Q: The target is the iron-sulfur cluster assembly protein CyaY from Buchnera aphidicola subsp. Baizongia pistaciae: MKKNNSNPLKINEYHTLVNKLFLLIEENIDKNQEKCDIDCELHHNMLIINLNNTNQVIINKQESLKQIWLATKKNGYHFEYINKQWICNRTKKDFWNVLQESCVYQTNKCIQFLKNIY

The starting binder is an antibody Fv: VH: QVQLVQSGAEVKKPGSSVKVSCKASGYTSKASGISWVRQAPGQGLEWIGGIIPLLDTTNYNAKFQGRVTITVDKSTTTAYMELSSLRSEDTAVYFCARARLFGDGQLFTVWGQGTTVTVSS VL: DIQMTQSPSSLSASVGDRVTITCKASQSINSYLAWYQQKPGKAPKFLIYAADTRASGVPDRFSGSGSGTDFTLTISSLQPEDFATYFCQQYYSNPYTFGQGTKLEIK

The two are predicted to dock like this:
Amino acid sequence: MKKNNSNPLKINEYHTLVNKLFLLIEENIDKNQEKCDIDCELHHNMLIINLNNTNQVIINKQESLKQIWLATKKNGYHFEYINKQWICNRTKKDFWNVLQESCVYQTNKCIQFLKNIY
Amino acid sequence: QVQLVQSGAEVKKPGSSVKVSCKASGYTSKASGISWVRQAPGQGLEWIGGIIPLLDTTNYNAKFQGRVTITVDKSTTTAYMELSSLRSEDTAVYFCARARLFGDGQLFTVWGQGTTVTVSS
Amino acid sequence: DIQMTQSPSSLSASVGDRVTITCKASQSINSYLAWYQQKPGKAPKFLIYAADTRASGVPDRFSGSGSGTDFTLTISSLQPEDFATYFCQQYYSNPYTFGQGTKLEIK
Repeated sequence: MKKNNSNPLKINEYHTLVNKLFLLIEENIDKNQEKCDIDCELHHNMLIINLNNTNQVIINKQESLKQIWLATKKNGYHFEYINKQWICNRTKKDFWNVLQESCVYQTNKCIQFLKNIY
Repeated sequence: QVQLVQSGAEVKKPGSSVKVSCKASGYTSKASGISWVRQAPGQGLEWIGGIIPLLDTTNYNAKFQGRVTITVDKSTTTAYMELSSLRSEDTAVYFCARARLFGDGQLFTVWGQGTTVTVSS
Repeated sequence: DIQMTQSPSSLSASVGDRVTITCKASQSINSYLAWYQQKPGKAPKFLIYAADTRASGVPDRFSGSGSGTDFTLTISSLQPEDFATYFCQQYYSNPYTFGQGTKLEIK
């Protein structure tokens, strides 16, 4: 079992990375609202994605672990920042892939999240 | 995409109040809010305060506390800034801006065209 | 209140020049620093956030750097449309405060 030293992020680096991630998610949703029934609510420590008025994906900061948690009705995922990617510590999937999978199913394949919005 | 359209110029006497409106149009996140920033002639920018409707929070620069009230009418997507007890030093262009959360801070990502408020006797 | 101090207050440059503008915070703001561009009679335009990240649609000749108290905006090859006043702004704590501005003029 690896110790906490396997995650070398400084706390202010963690907050900057997560805040950029949240802003990118919000921008993706803004660009898709015209064609998809999707919106989001951004709180200081949490981002809530509303899908088709009935389903949610919830993304939380977990500061003490320097992790991001993603929850749906069926699944939960914990992400660590490794090699410039947010990687789930259980499934080894990249955050953006999990986000896409969690939202595409619930939007009937309407939304496509892009890590780069250019 | 997001546009902010402000009410027209105002000329006011000292001691009176002014209320400036800021109407948002286009697609907006429910997480965004409206902040107010002013710029006196030939001067820099000064944050007055803002409101984030989802969090039901209003924050003011302490310099303006007691003289400023910021509100939003969600049904019309219009924010208002009212500044009371006007003085000649309050002469400025007043901007509204879309505020987006970045941690505990806010970014001013889209700006209205500005409203000139002139305070003179 | 966190004071933001820009240098220089103004500078003259030619099209094609590389320009550097600095901004110093009176205490650490981590990377909670934005840059805005303002042309006369216009509202500020959102340019850079998180000290080094370009806003959507901003040309790649604009770059930012720094953390803590010392920050830099660089324009790598000036274009005619870049002559404007530039403001830094901290959004680390209330009240959010701006630098006094740097006026970039054509030489």

Where do they meet?

A: On a helical stretch of CyaY bearing N19, K20, L23, E26 and D30, and the neighboring loop and strand residues D37 to H44. Every structure and binding verdict here comes from computation, not experiment. Binder residues carry HC or LC for heavy or light chain, each numbered sequentially; unmarked residues are the target's. Each variant builds on the best design so far, the template.

Q: In the model, does L to I at HC position 55, with N to S at LC position 30, tighten or loosen the complex?

A: It loosens the modelled complex, so the template stays. HC L55 in CDR-H2 rests against H44, a contact isoleucine loses. LC position 30 also gives up a marginal touch on N12, so either mutation may be responsible.

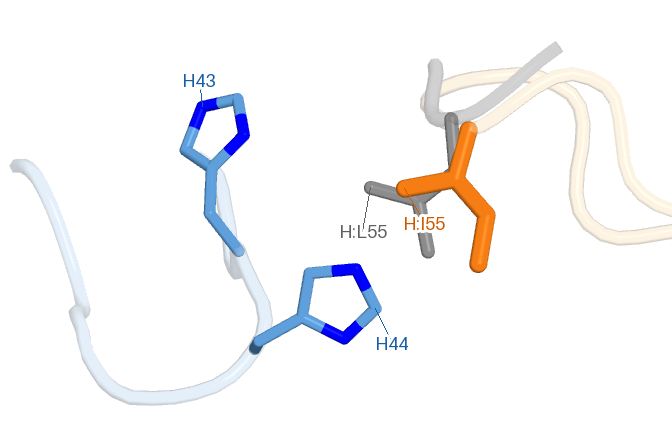
L to I at HC position 55 near H43 and H44, with the old side chain gray, the new orange and target residues blue. Only one of the repeated predictions is pictured each time, with dashes for its possible hydrogen bonds; the text counts only contacts that most of the models share.

Q: Should I expect A to L at HC position 31, with N to S at LC position 30, to leave binding intact or change it?

A: Expect a large change for the worse, with no reliable placement of the antibody. HC A31 lies against L42, where leucine may be too bulky, though its effect isn't isolated.

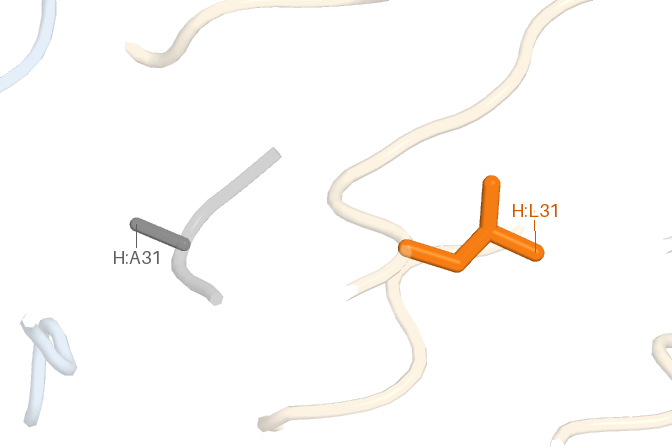
A to L at HC position 31, with the old binder laid onto the new pose.

Q: Say what Y to F at LC position 91 and N to S at LC position 94 do to the interaction.

A: They tighten the predicted interaction, and this variant becomes the template. Neither CDR-L3 position holds a steady target contact before or after, so the contacts don't explain the gain.

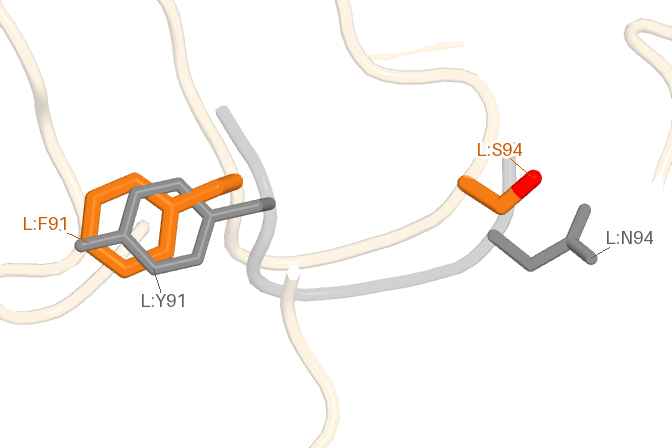
Y to F at LC position 91 and N to S at LC position 94.

Q: Does F to K at HC position 102 tighten or loosen the modelled complex?

A: It loosens it greatly, leaving the predicted pose uncertain. HC F102 in CDR-H3 lies across T16, N19 and K20. A flexible, charged lysine probably cannot replace that broad ring, especially beside positive K20.

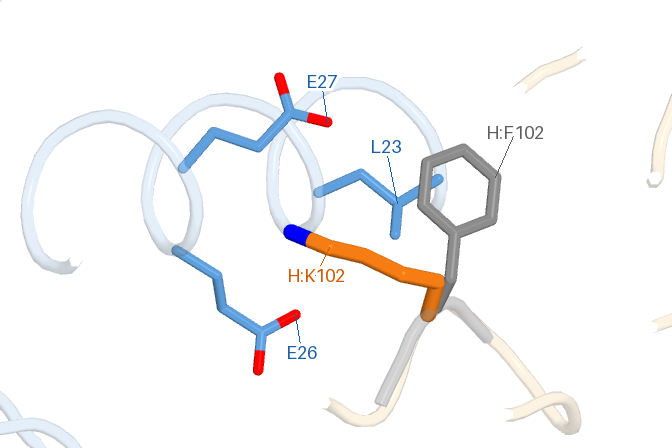
F to K at HC position 102, with the old binder overlaid on the new pose near L23, E26 and E27.

Q: Should binding survive G to D at HC position 103 unchanged?

A: No, it is predicted to get far worse, and no convincing pose emerges. The backbone of HC G103 hydrogen-bonds to N19, an approach that may depend on glycine's small size or flexibility.

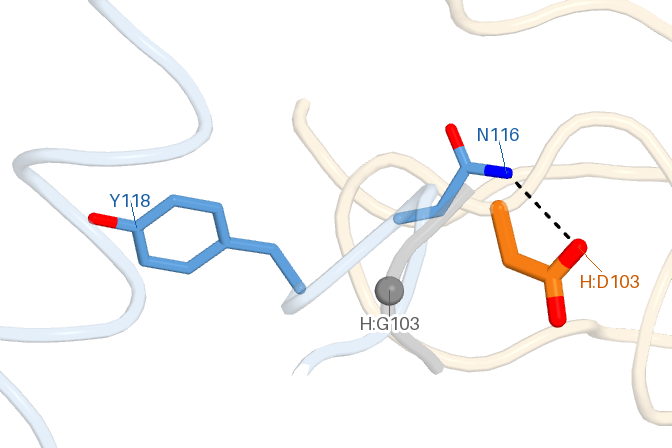
G to D at HC position 103, with the old binder overlaid on the new pose near N116 and Y118.

Q: What does F to Y at LC position 91 do?

A: It loosens the predicted interaction, so HC and LC stay as they were. Neither ring steadily touches CyaY, but with the hydroxyl restored, HC G103 and LC Y32 lose their hydrogen bonds to N19. Phenylalanine may help indirectly, by positioning those loops.

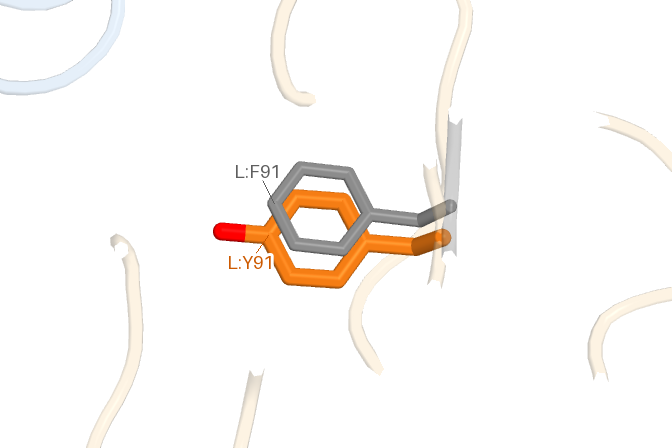
F to Y at LC position 91.

Q: Is the complex tighter or looser with K to W at HC position 30 and F to S at HC position 102?

A: Far looser in the model, with no dependable pose. Tryptophan cannot make the salt bridge from HC K30 to D39, and serine offers little of the ring's packing surface. Either loss could matter.

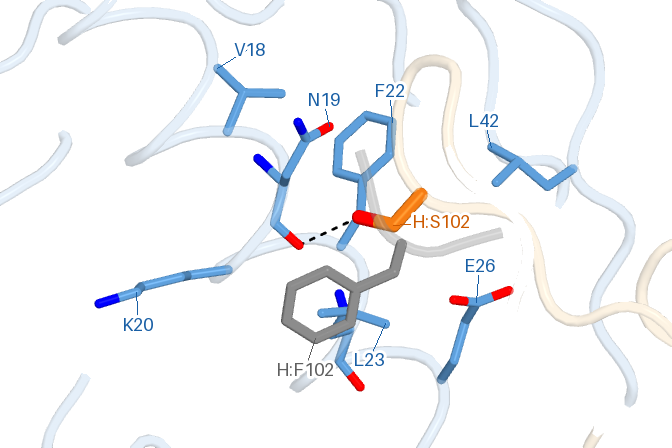
F to S at HC position 102, with the old binder overlaid on the new pose near N19, K20 and L23.

Q: Should I expect Y to T at HC position 27 and F to N at HC position 102 to change binding?

A: Yes, expect it to be much worse, with the pose unresolved. Smaller polar side chains replace both HC Y27, which leans on Q33, and the ring against the helix, plausibly stripping away packing.

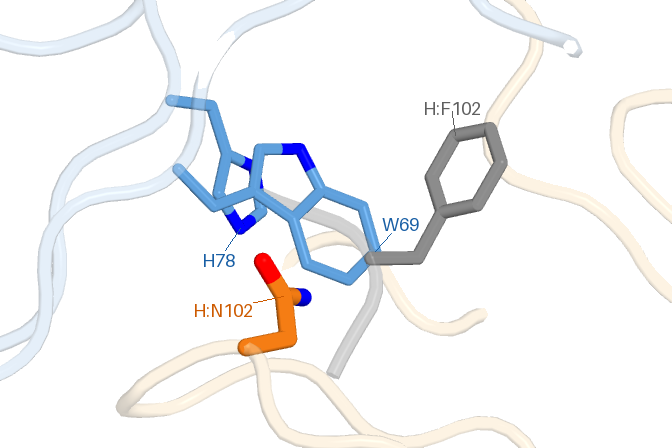
F to N at HC position 102, with the old binder overlaid on the new pose near W69 and H78.

Q: Say what K to Y at HC position 30 and S to K at LC position 56 do.

A: They greatly loosen the predicted interaction. HC Y30 hydrogen-bonds to the backbone of C40 and E41 but forfeits the D39 salt bridge. LC K56 reaches I117 yet sits near the target's K31. Lost attraction and added repulsion may both contribute.

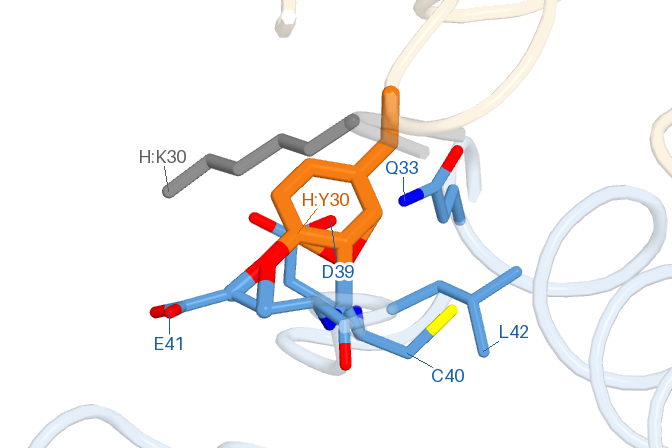
K to Y at HC position 30 near D39, C40 and E41.

Q: Do T to S at LC position 53 and S to N at LC position 94 tighten or loosen the complex?

A: Neither; modelled binding is about the same, and the template stays. Serine keeps the hydroxyl and the hydrogen bond to K20, while LC position 94 still has no steady contact.

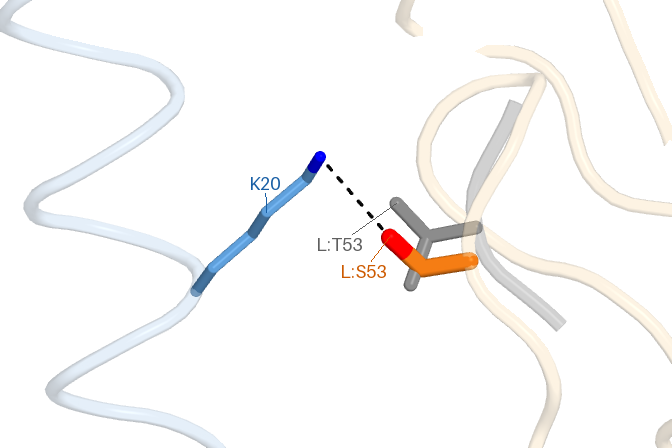
T to S at LC position 53 beside K20.

Q: Should L to F at HC position 101 leave binding intact or change it?

A: Expect it to stay intact, without displacing the template. Both side chains rest on L42, suggesting that this spot accepts either hydrophobic shape.

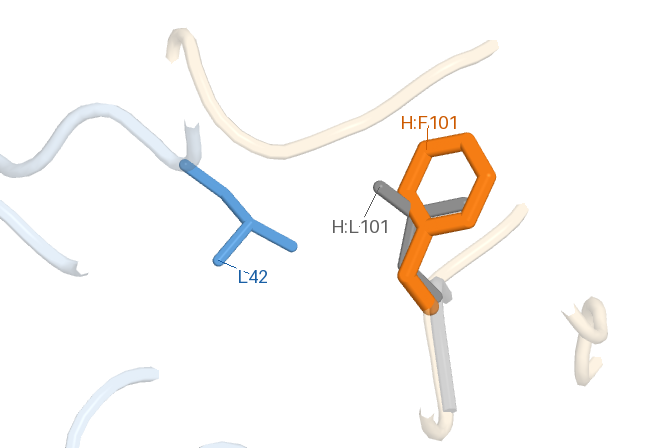
L to F at HC position 101 beside L42.

Q: What does S to K at HC position 29 do to the interaction?

A: It slightly tightens the predicted interaction and joins the template. This CDR-H1 position trades hydrogen bonds to E26 and D30 for a salt bridge to D37, while HC K30 gains one to E41. Positive charge seems to suit this acidic stretch.

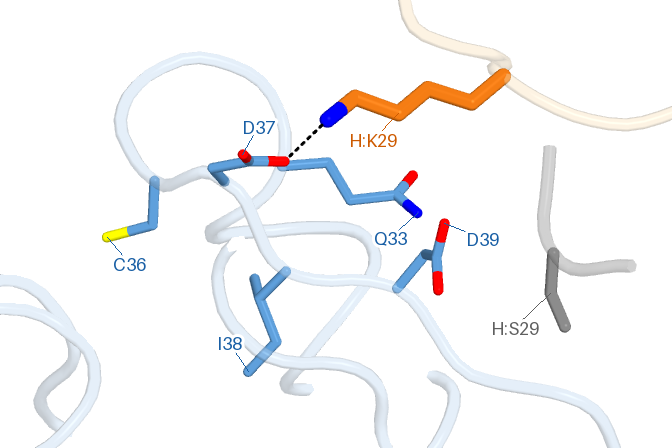
S to K at HC position 29, with the old binder overlaid on the new pose near D37 and D39.

Q: Do K to N at HC position 30 and F to N at HC position 102 tighten or loosen the complex?

A: They loosen the modelled complex sharply, and its pose is unreliable. Neutral asparagines can reproduce neither the salt bridges to D39 and E41 nor the aromatic packing on the helix.

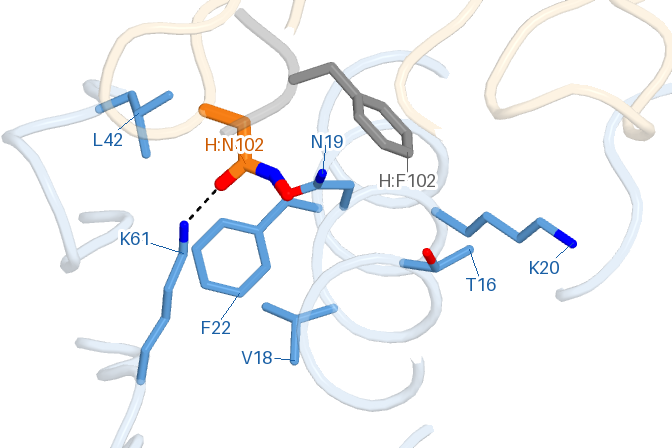
F to N at HC position 102 near T16, N19 and K20.

Q: Should I expect K to R at HC position 30 and D to L at HC position 104 to change binding?

A: Yes, for the worse, as predicted. Arginine keeps the bridge to D39 but not E41, and leucine only presses against H44 where aspartate made a hydrogen bond. Either polar contact could account for the drop.

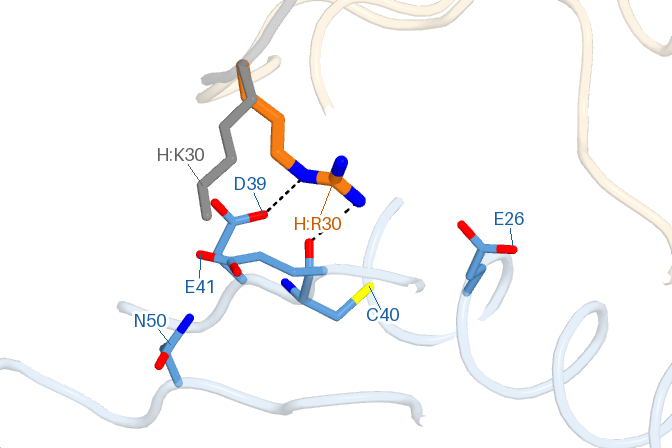
K to R at HC position 30 near D39, C40 and E41.

Q: Say what Y to K at HC position 27 and K to L at HC position 29 do.

A: Nothing notable; the predicted interaction holds, as does the template. Leucine loses the D37 salt bridge while HC K27 forms one with D39, so the relocated charge may compensate.

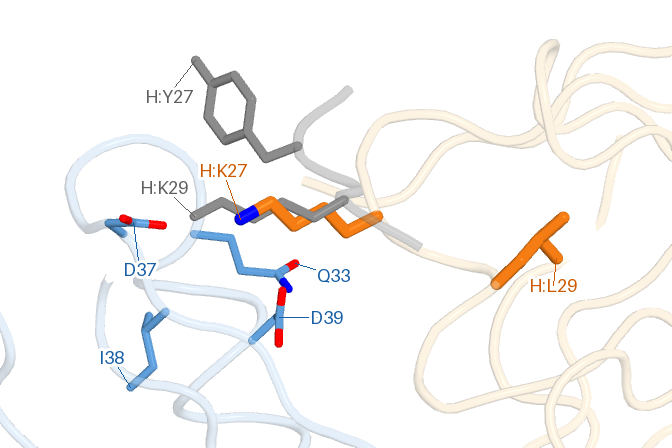
Y to K at HC position 27 and K to L at HC position 29, with the old binder overlaid on the new pose near Q33, D37 and D39.

Q: Does T to W at LC position 53 tighten or loosen the complex?

A: It loosens the computed complex. Tryptophan spreads over T16, L17 and K20 but loses the K20 hydrogen bond, and HC D104 loses its bond to H44. Since serine is tolerated, this CDR-L2 position seems to prefer a small hydroxyl side chain.

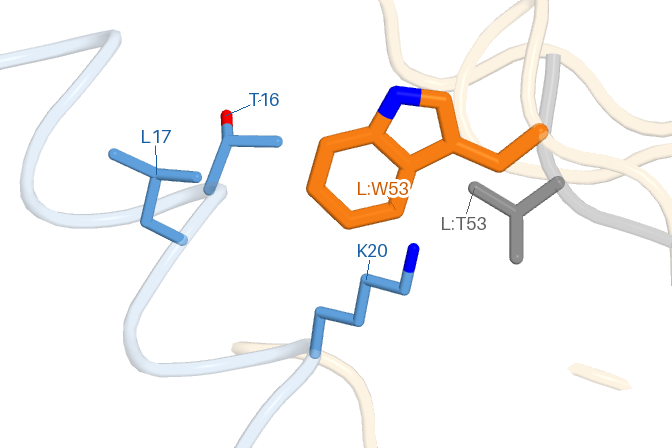
T to W at LC position 53 near T16, L17 and K20.

Q: Should G to L at HC position 103 leave binding intact or change it?

A: Expect a large change for the worse. Leucine keeps the backbone bond to N19 and touches H15, but the pose shifts, parting HC F102 from T16 and LC Y32 from N19. As with aspartate, a side chain seems hard to accommodate.

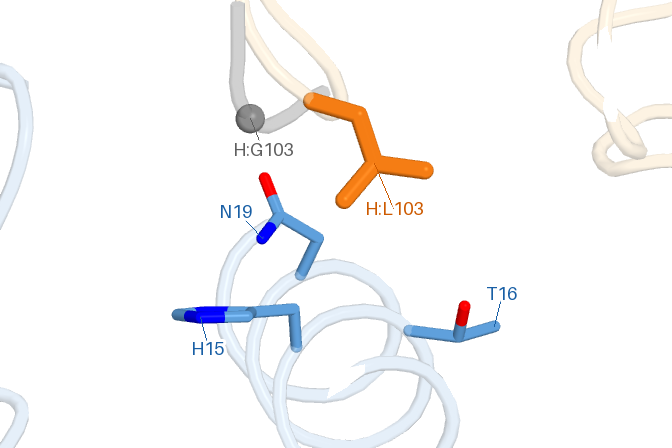
G to L at HC position 103 near H15, T16 and N19.

Q: What does L to Y at HC position 54 do?

A: It tightens the predicted interaction and enters the template. Leucine touches E41, L42 and H43. Tyrosine keeps the first two contacts and hydrogen-bonds to the L42 backbone, probably anchoring CDR-H2 to the strand.

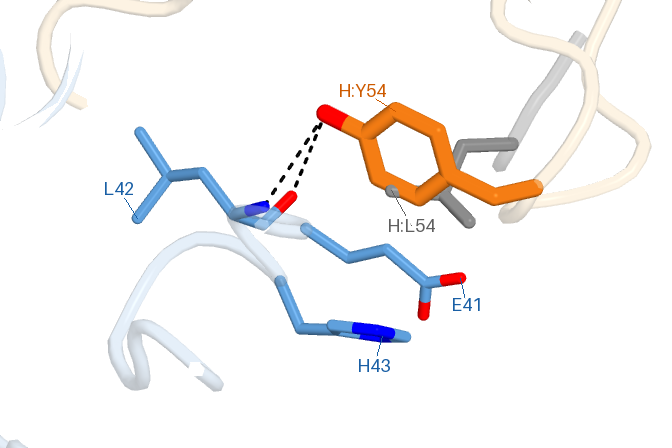
L to Y at HC position 54 near E41, L42 and H43.

Q: Do K to S at HC position 29 and D to S at LC position 52 tighten or loosen the complex?

A: They loosen the modelled complex. HC S29 hydrogen-bonds to E26 and the C40 backbone, which apparently cannot offset losing salt bridges from HC K29 to D37 and LC D52 to K20.

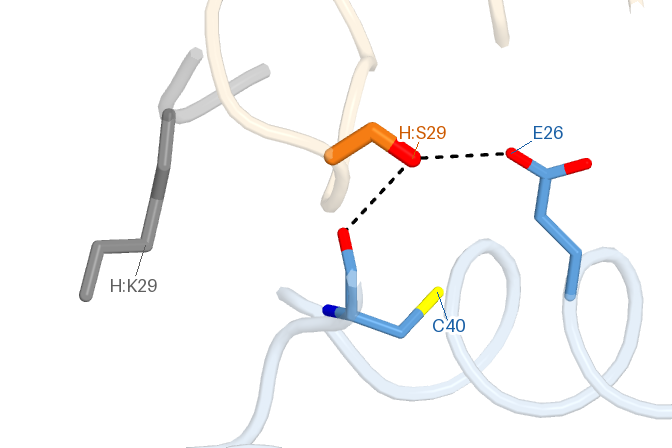
K to S at HC position 29, with the old binder overlaid on the new pose near E26 and C40.

Q: Which design comes out best?

A: The one carrying HC K29, HC Y54, LC F91 and LC S94: VH: QVQLVQSGAEVKKPGSSVKVSCKASGYTKKASGISWVRQAPGQGLEWIGGIIPYLDTTNYNAKFQGRVTITVDKSTTTAYMELSSLRSEDTAVYFCARARLFGDGQLFTVWGQGTTVTVSS VL: DIQMTQSPSSLSASVGDRVTITCKASQSINSYLAWYQQKPGKAPKFLIYAADTRASGVPDRFSGSGSGTDFTLTISSLQPEDFATYFCQQFYSSPYTFGQGTKLEIK

It is predicted to bind far better than the start, with a confidently modelled interface.

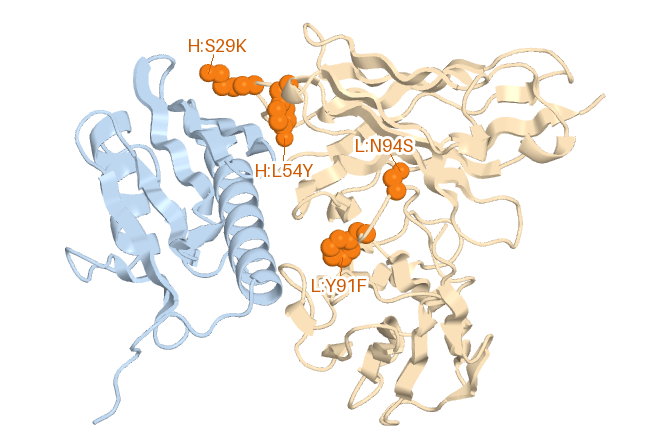
The final complex, with the target pale blue, the binder pale orange and side chains that differ from the start as orange spheres.

Q: What does this target want from a binder?

A: The predictions favor an aromatic HC F102 against the helix, followed by HC G103 at N19. They favor lysines at HC positions 29 and 30 facing D37 to E41, and HC Y54 both packing and hydrogen-bonding at L42. HC R98 and HC R100 pair with the helix's acidic residues, though neither is varied.

HC position 101 accepts leucine or phenylalanine. K20 appears to suit an acidic LC D52 and a small hydroxyl side chain at LC position 53, while H44 appears to suit HC D104. LC F91 is favored without steady target contact.

The predictions argue against polar replacements for HC F102, side chains at HC position 103, and trading salt bridges or hydrogen bonds for bulk.